Mutating an antibody Fv against a Pseudoxanthomonas thioredoxin family protein

The Fv covered a patch of short helical stretches and tyrosine-rich loops on a thioredoxin family protein from Pseudoxanthomonas. All structures and outcomes here were computed, and none was tested at the bench.

Target: MKKLSSLATMLAACVFAAACSPNVQADPVQPTQTRPAPMAPDFKGIDNWINSSPKNLQDLRGKVVLVEFWTYSCINCVRVMPHVKQWHAKYKDQGLVVIGVHTPEYGYEKKLSNLRAAVQRLGITYPVAQDNGYETWNAYGNRYWPAMYLIDQQGRIVYQHFGEGQYEETEAMIRTLLSSGSVSQRPATSR

Starting Fv: VH: QVQLKESGPGLVQPSQTLSLTCTVSGFSLTKYMVNWVRQATGRGLEWMGGVLEQGILSYNSALKSRLTITRDTSKSQVFLKMHSLQSEDTATYYCARFDYSLGPQGDMKMAWGQGTTVTVSS VL: DIQMTQSPASLSASLGETVTIECRASEDIRKYVAWYQQKPGKSPQLLIYNANKLETGVPSRFSGSGSGTQYSLKINSLQSEDVASYFCQHPNIWSWTFGGGTKLELK

This is the structural model for those sequences.
Amino acid sequence: MKKLSSLATMLAACVFAAACSPNVQADPVQPTQTRPAPMAPDFKGIDNWINSSPKNLQDLRGKVVLVEFWTYSCINCVRVMPHVKQWHAKYKDQGLVVIGVHTPEYGYEKKLSNLRAAVQRLGITYPVAQDNGYETWNAYGNRYWPAMYLIDQQGRIVYQHFGEGQYEETEAMIRTLLSSGSVSQRPATSR
Amino acid sequence: QVQLKESGPGLVQPSQTLSLTCTVSGFSLTKYMVNWVRQATGRGLEWMGGVLEQGILSYNSALKSRLTITRDTSKSQVFLKMHSLQSEDTATYYCARFDYSLGPQGDMKMAWGQGTTVTVSS
Amino acid sequence: DIQMTQSPASLSASLGETVTIECRASEDIRKYVAWYQQKPGKSPQLLIYNANKLETGVPSRFSGSGSGTQYSLKINSLQSEDVASYFCQHPNIWSWTFGGGTKLELK
Repeated sequence: MKKLSSLATMLAACVFAAACSPNVQADPVQPTQTRPAPMAPDFKGIDNWINSSPKNLQDLRGKVVLVEFWTYSCINCVRVMPHVKQWHAKYKDQGLVVIGVHTPEYGYEKKLSNLRAAVQRLGITYPVAQDNGYETWNAYGNRYWPAMYLIDQQGRIVYQHFGEGQYEETEAMIRTLLSSGSVSQRPATSR
Repeated sequence: QVQLKESGPGLVQPSQTLSLTCTVSGFSLTKYMVNWVRQATGRGLEWMGGVLEQGILSYNSALKSRLTITRDTSKSQVFLKMHSLQSEDTATYYCARFDYSLGPQGDMKMAWGQGTTVTVSS
Repeated sequence: DIQMTQSPASLSASLGETVTIECRASEDIRKYVAWYQQKPGKSPQLLIYNANKLETGVPSRFSGSGSGTQYSLKINSLQSEDVASYFCQHPNIWSWTFGGGTKLELK
């Protein structure tokens, strides 16, 4: 009794079905399309800006924008910060704009004087947007501290990462966006 | 094993500068925050300040004008210097390691040194 | 930035009793509360962290509860070795706030 040929077929099907199979794409008549990356929400309900005048994403078209959600009492946010500061310093003259959206975890983090002190203490020189009402956080559907969103020159979110880590991959995406002007969308999922 | 040990003078005169050393073992100062806490006899605990693994400092605002915290990561030492001592600075001084996890483990844990008693009197 | 108001300041109880110590934060601290036991001449020892999690090696007669601004430490079936001072704490990487303490004595 021969059952190995069906198992071999099953092994081949497992390779096709599991990881990469966009073969559920069902429209062979149209050219192969990927849906455009979603447009990044603008900054909404910002209480104050630190280290800059107010920003909006329309005025930042043509730039690569790194949006980082953080709060100053979050140790994971503080641990990520040397990398974000390094990217700001290295790439700001090449078209990278870093914006730290400070969304508070605690009530005392809403106080502007506390936030200004933390920005100075951490040596942050890039723009910080105070998001006390969670309006920008909610507009991005964000659920984590820290969280990073990379926005291409056309205003589309093309990469995201949550938590610590993936610094080399994030930096590689920054360099790719700066050199090409746009990147095929595939959001990073990481926990 | 995580250990912290405070050392310094036991008796100091008013207006002088206190210098204390916290020597740690079983962990790296580049990976954990260390804090200073003091306690006057029969009194509560008062946080003085600390140093994050990146070397960033924080101070109790009531003490900041008199207080300097430094460290030497290669010697596993954290230092406390406090100027202009007065009798109310008589206390037991502790250093403590703070582990502050926000990940799935979510733990905030402390390891304390044994303490060193400093008396400020003429 | 946060004040921790601890009550009572002192407490007398008999062996076998259940005692409760209260700690109120000046604003919502999201269960980031630790409780410490300190015996005379010793450093503080962690009992409870994250409001209700028991540290390794701590007897199960200790428990913590609370949310928002109100937190409690409970000691069931008081033992003679439980005579100590007790402190609540809200930790933050930029500042630590301790409650004023509760001195527990046997009647």

Numbering is sequential along each chain. Binder residues are marked VH or VL, and unmarked residues belong to the target. Initially, VL CDR-L1 lay against Glu105 through Tyr108, while CDR-L3 reached Tyr72, Ser73, Arg121 and Leu122. VH covered the helix bearing Ile75, Val78 and Arg79. Each variant was built on and compared with the incumbent, the best design so far.

VH L52E with VL N92E/I93V was predicted to bind far worse, and no reliable pose emerged. VH Leu52 had grazed Ile75 and Val78, VL Ile93 had packed against both, and VL Asn92 had hydrogen bonded to Ser73 and Tyr108. Adding charge and trimming a side chain beside this greasy patch may have been costly, but the mutations could not be judged separately.

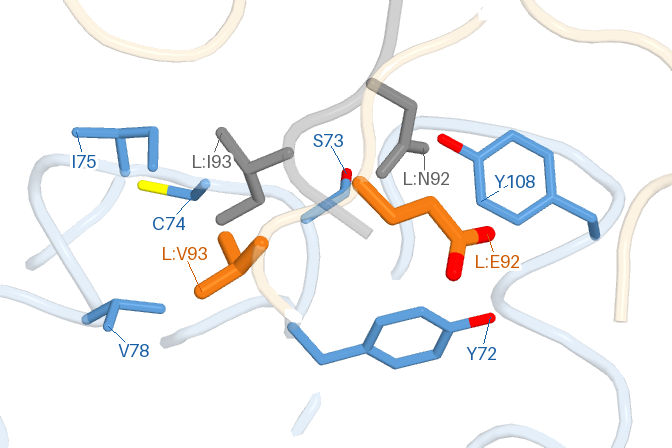
VL N92E/I93V near Ser73, Ile75, Val78 and Tyr108, with old side chains gray, new ones orange and target residues blue. Only one of the repeated predictions is pictured each time, with dashes for its possible hydrogen bonds; some don't hold up in repeat predictions, and the text doesn't count them.

VL W96T outperformed the starting design in silico and became the incumbent. Neither side chain at this CDR-L3 position touched the target consistently, so removing the bulky ring presumably acted indirectly. The pose moved, and Arg79 gained a hydrogen bond from the VH Lys31 backbone and packing from VH Tyr100, although VL lost hydrogen bonds to Ser73 and Tyr108.

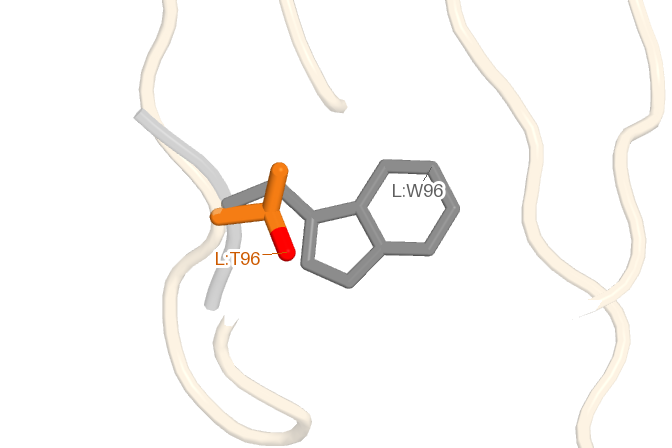
VL W96T, with the old binder laid onto the new pose and no target residue close enough to draw.

VH S101N left computed binding about level. Neither polar side chain made a lasting contact from this CDR-H3 position, and the incumbent stayed.

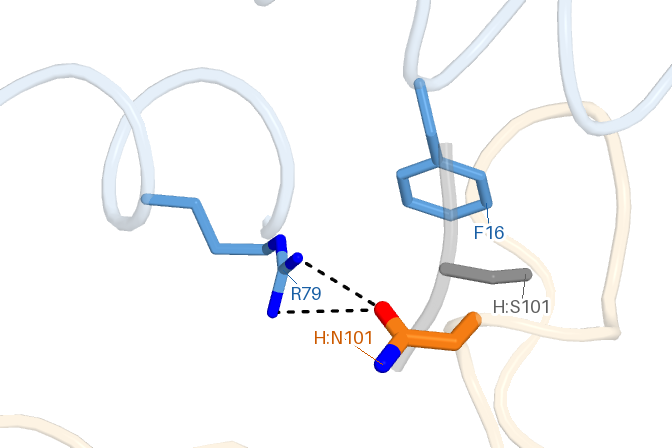
VH S101N with Phe16 and Arg79.

With VL W94I, computed binding fell sharply. VL Trp94 had hydrogen bonded to the Tyr72 backbone and packed against Tyr72, Ser73, Arg121 and Leu122, whereas isoleucine kept only the Tyr72 packing. The site probably needs the indole's broad face and NH donor, which a smaller aliphatic group cannot replace.

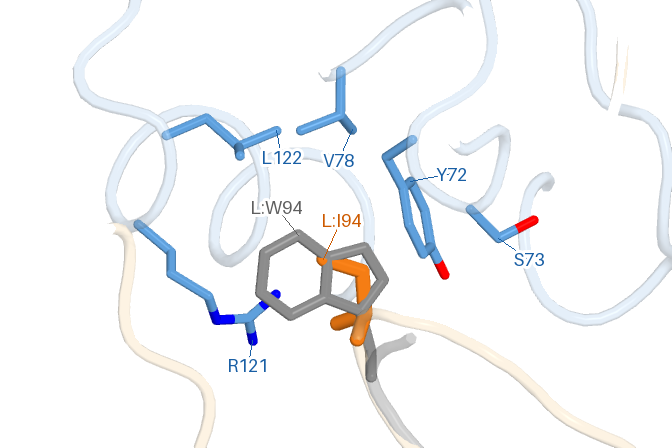
VL W94I with Tyr72, Ser73, Val78, Arg121 and Leu122.

VH L102M with VL D28V/R30A underperformed in silico. VH Met102 rested against Glu164, which leucine had only brushed, VL Val28 remained peripheral, and VL Ala30 packed against Tyr106 as well as Glu105. However, the shifted pose lost hydrogen bonds to Arg79, Glu105 and the Gly107 backbone. These may have outweighed the new packing, with no single mutation clearly responsible.

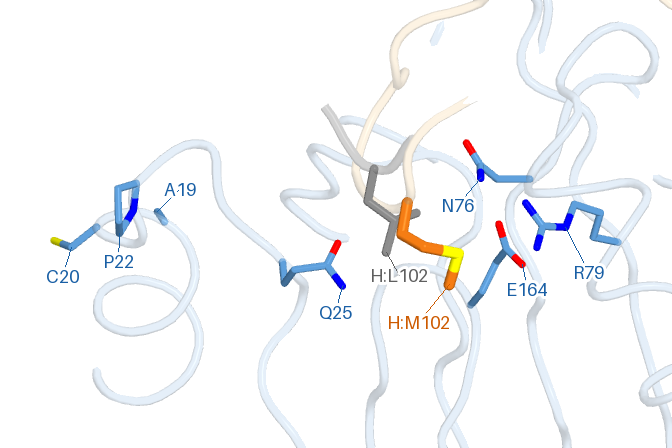
VH L102M with nearby target residues including Asn76, Arg79 and Glu164.

VH L102I made no appreciable difference to predicted binding. Leucine's glancing contacts with Asn76 and Glu164 disappeared, suggesting that they had contributed little.

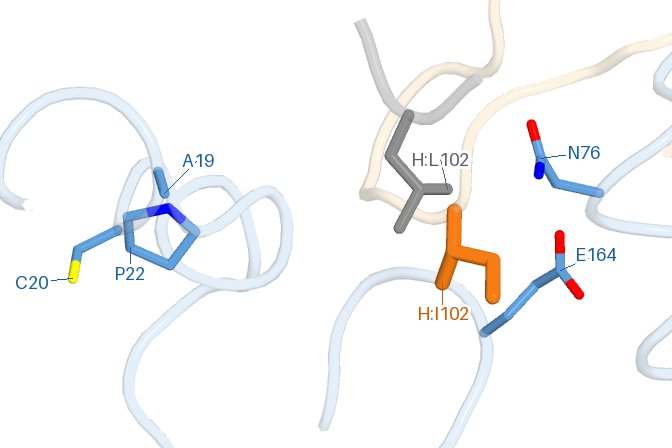
VH L102I with Pro22, Asn76 and Glu164 among the target residues drawn.

VL R30L also tied with the incumbent in silico. Leucine packed against Glu105, as arginine had, and added Tyr106, while VL Glu27 lost its hydrogen bond to Gly107. The starting design's salt bridge between VL Arg30 and Glu105 was already absent, which may explain why the charge was dispensable.

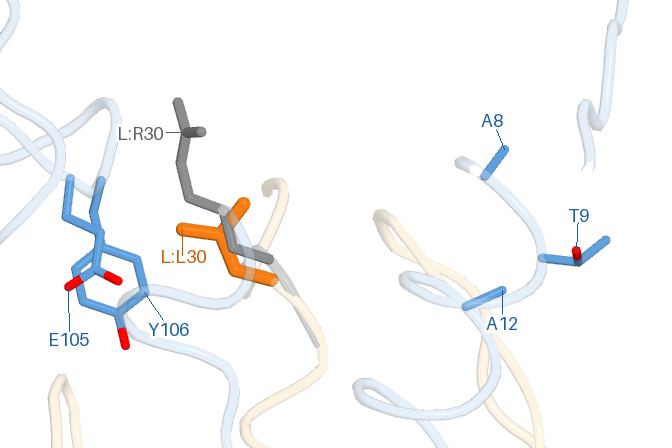
VL R30L with Glu105 and Tyr106 among the target residues drawn.

Computed binding held roughly steady with VH L102F. The ring leaned on Glu164 more than leucine had, but extra hydrophobic surface apparently offered little beside an acidic residue.

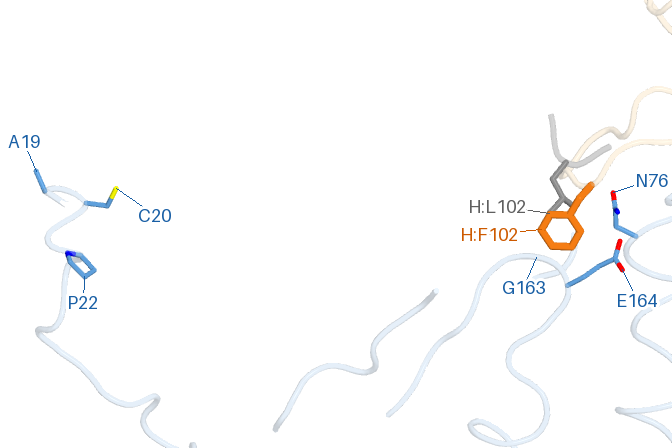
VH L102F with surrounding target residues including Asn76, Gly163 and Glu164.

VH G106D with VL R30Q/Y32A was predicted to bind about as well as the incumbent and was not kept. VH position 106 stayed out of contact, and VL Gln30 packed against Tyr106 instead of Glu105. VL Ala32 still touched Tyr106 but lacked tyrosine's hydrogen bond to Glu105. CDR-L3 regained hydrogen bonds to Ser73 and Tyr108 as contacts with Arg79 and Gly107 were lost, perhaps an even trade.

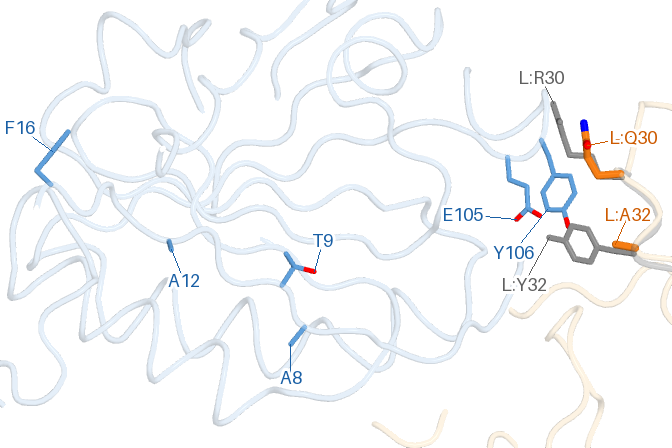
VL R30Q/Y32A with target residues including Glu105 and Tyr106.

VL Y32S was predicted to stabilize the complex and was carried forward. Serine gave up the hydrogen bond to Glu105 but formed one with Tyr106 and still packed against it. As the pose adjusted, VH Ile56 met Leu122, VH Pro104 met Tyr144, and VL Arg30 met Tyr106. A smaller side chain may have let both chains settle more closely.

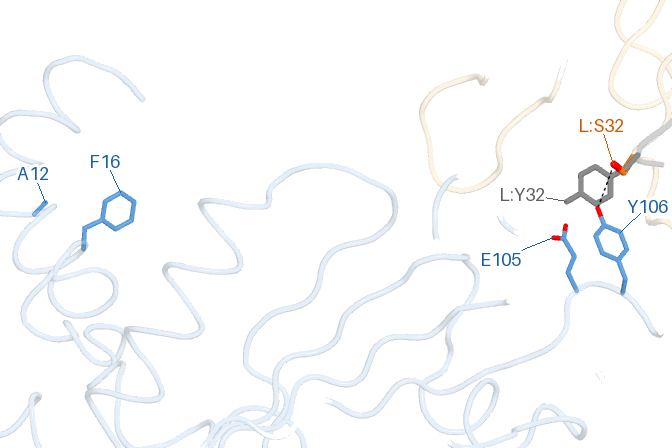
VL Y32S with Ala12, Phe16, Glu105 and Tyr106.

VL N92M neither raised nor lowered computed binding noticeably. Methionine replaced asparagine's hydrogen bonds to Ser73 and Tyr108 with packing against the same residues, and VH CDR-H3 lost contacts with Ile75, Asn76 and Tyr144. A flexible nonpolar chain seemed an adequate substitute, but the incumbent remained.

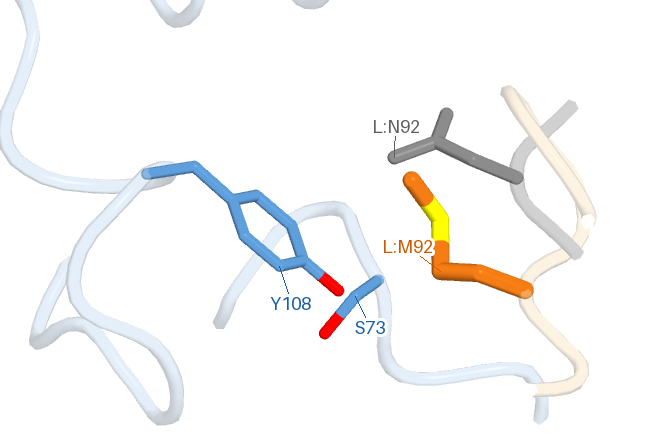
VL N92M with Ser73 and Tyr108.

VH I56L with VL R30D/W94D underperformed badly in silico and gave no trustworthy pose. VH Ile56 had touched Leu122, and VL Arg30 had lain against Glu105, which could repel an aspartate. Given the earlier isoleucine result, losing VL Trp94 from its site between Tyr72, Arg121 and Leu122 was a likely cause, though it was not isolated here.

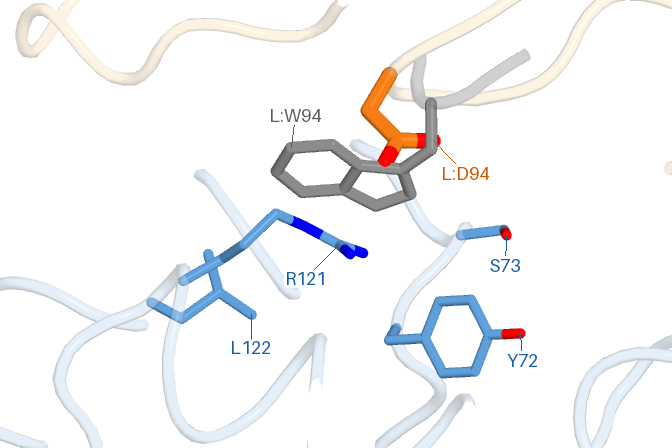
VL W94D laid onto the earlier design's pose, with Tyr72, Ser73, Arg121 and Leu122.

VL D28L was predicted to bind worse. Both side chains only skimmed Tyr106 from CDR-L1, so the local contacts did not explain the drop. Farther away, VH CDR-H3 lost contacts with Asn76, Arg79 and Tyr144, suggesting an indirect effect.

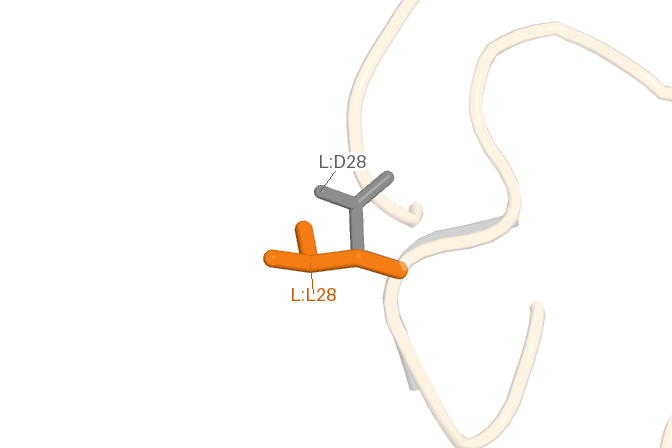
VL D28L, with the old binder laid onto the new pose and no target residue near enough to show.

Computed binding went down with VL N92H. Histidine packed against Ser73 and Tyr108 and kept the hydrogen bond to Tyr108, but not the one to Ser73. VH CDR-H3 lost the same contacts as with methionine, so those losses alone could not account for the result. The rigid ring may have fitted less comfortably.

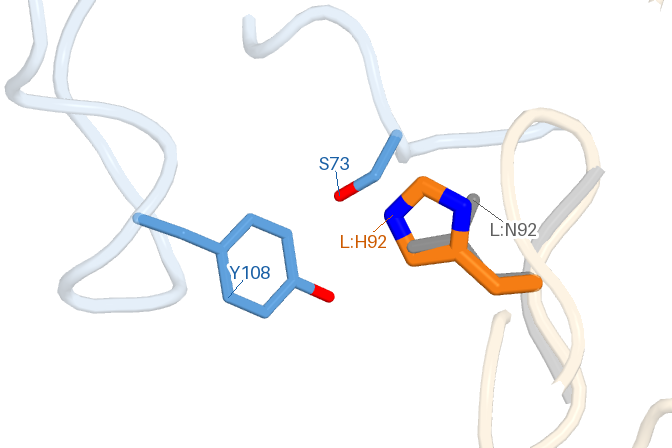
VL N92H with Ser73 and Tyr108.

VH L102N/G103Q with VL I29L was predicted to bind better and became the incumbent. Where leucine had no stable contact, VH Asn102 packed against Glu164 and hydrogen bonded to its backbone. VH Gln103 preserved glycine's backbone hydrogen bond to Asn76, and VL Leu29 grazed Tyr106 as isoleucine had. The new polar contact was a plausible contributor, since hydrophobic replacements at VH position 102 had brought no gain, but the credit belonged to the set.

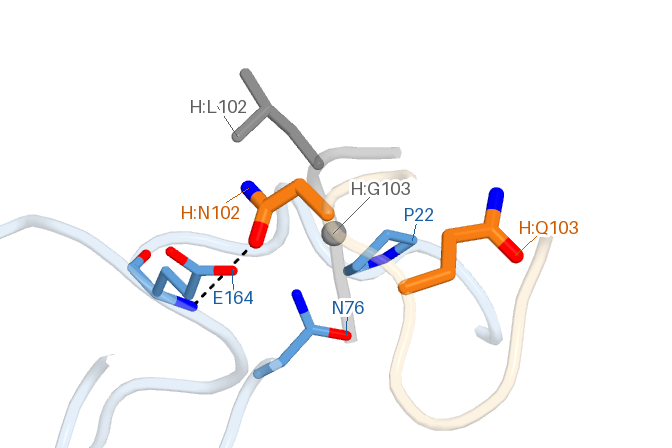
VH L102N/G103Q with Pro22, Asn76 and Glu164.

VL N92D performed much like the incumbent in silico and was not adopted. Aspartate, close to asparagine in shape, retained the hydrogen bonds to Ser73 and Tyr108 and also packed against Tyr108. Negative charge was evidently tolerated here, at least on a short side chain.

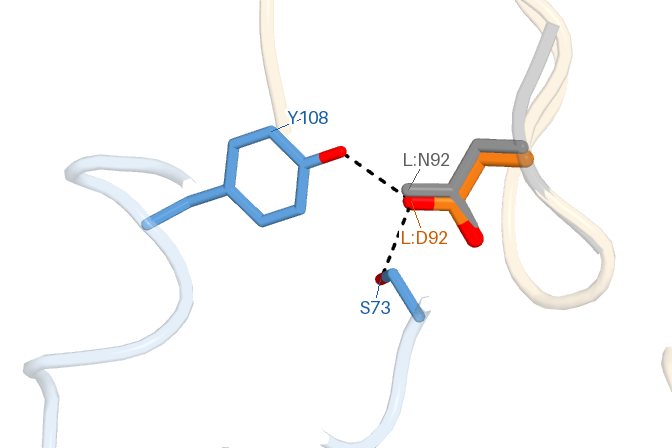
VL N92D with Ser73 and Tyr108.

VH P104T with VL R30Q/S32Y was predicted to destabilize the complex. VH Pro104 had packed against Tyr144 and Trp145, whereas threonine merely brushed Asn76. VL Gln30 kept Tyr106 but lost Glu105, to which the restored VL Tyr32 hydrogen bonded. Losing proline's contact with the aromatic pair and undoing the favorable serine mutation could both have contributed.

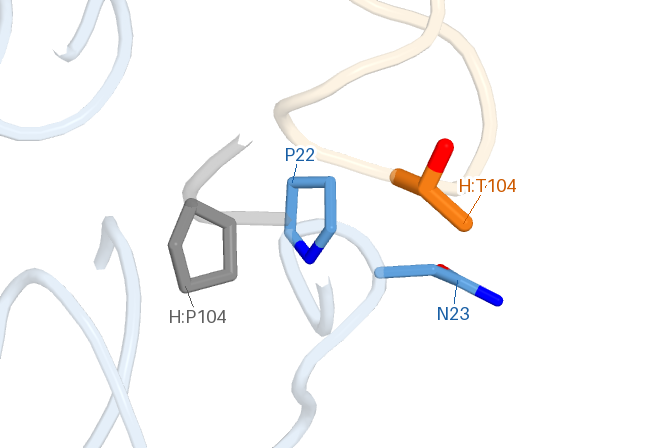
VH P104T, with the old binder laid onto the new pose, beside Pro22 and Asn23.

The best design overall carried VH L102N/G103Q and VL I29L/Y32S/W96T. It was predicted to bind far better than the starting Fv, with a confidently modelled interface.

Best Fv: VH: QVQLKESGPGLVQPSQTLSLTCTVSGFSLTKYMVNWVRQATGRGLEWMGGVLEQGILSYNSALKSRLTITRDTSKSQVFLKMHSLQSEDTATYYCARFDYSNQPQGDMKMAWGQGTTVTVSS VL: DIQMTQSPASLSASLGETVTIECRASEDLRKSVAWYQQKPGKSPQLLIYNANKLETGVPSRFSGSGSGTQYSLKINSLQSEDVASYFCQHPNIWSTTFGGGTKLELK

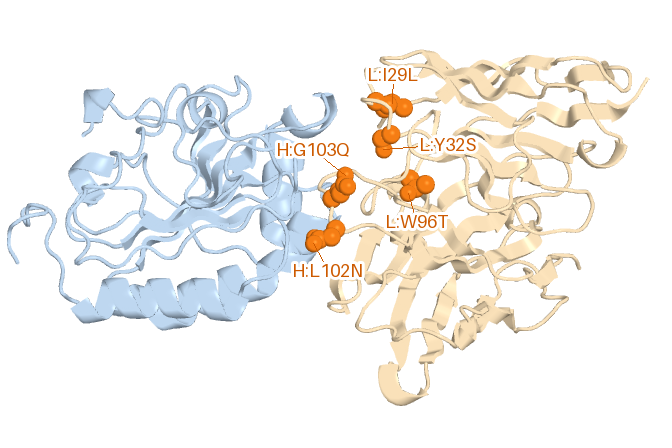
The whole final complex, with the target pale blue, the binder pale orange and side chains that differ from the start as orange spheres.

For this target, the predictions most clearly favored tryptophan at VL position 94, spanning Tyr72, Arg121 and Leu122. They also favored small side chains at VL positions 32 and 96, specifically serine beside Tyr106 and threonine away from the target. VL position 92 accepted asparagine, aspartate or methionine against Ser73 and Tyr108, and VL position 30 did not need its charge. In CDR-H3, the preferred combination placed VH Asn102 at the Glu164 backbone, VH Gln103 at Asn76 and VH Pro104 against Tyr144 and Trp145, although none of these was tested alone.

The rest of the modelled interface used hydrophobic side chains around Ile75 and Val78 (VL Ile93, VH Tyr100 and VH Met108), a salt bridge from VH Glu53 to Arg79, and backbone hydrogen bonds from VH Gln54 to Val78 and from VL Glu27 to Gly107 and Tyr108. The predictions argued against replacing VL Trp94, against histidine at VL position 92 or leucine at VL position 28, and more tentatively against adding charge while removing hydrophobic bulk near Ile75 and Val78.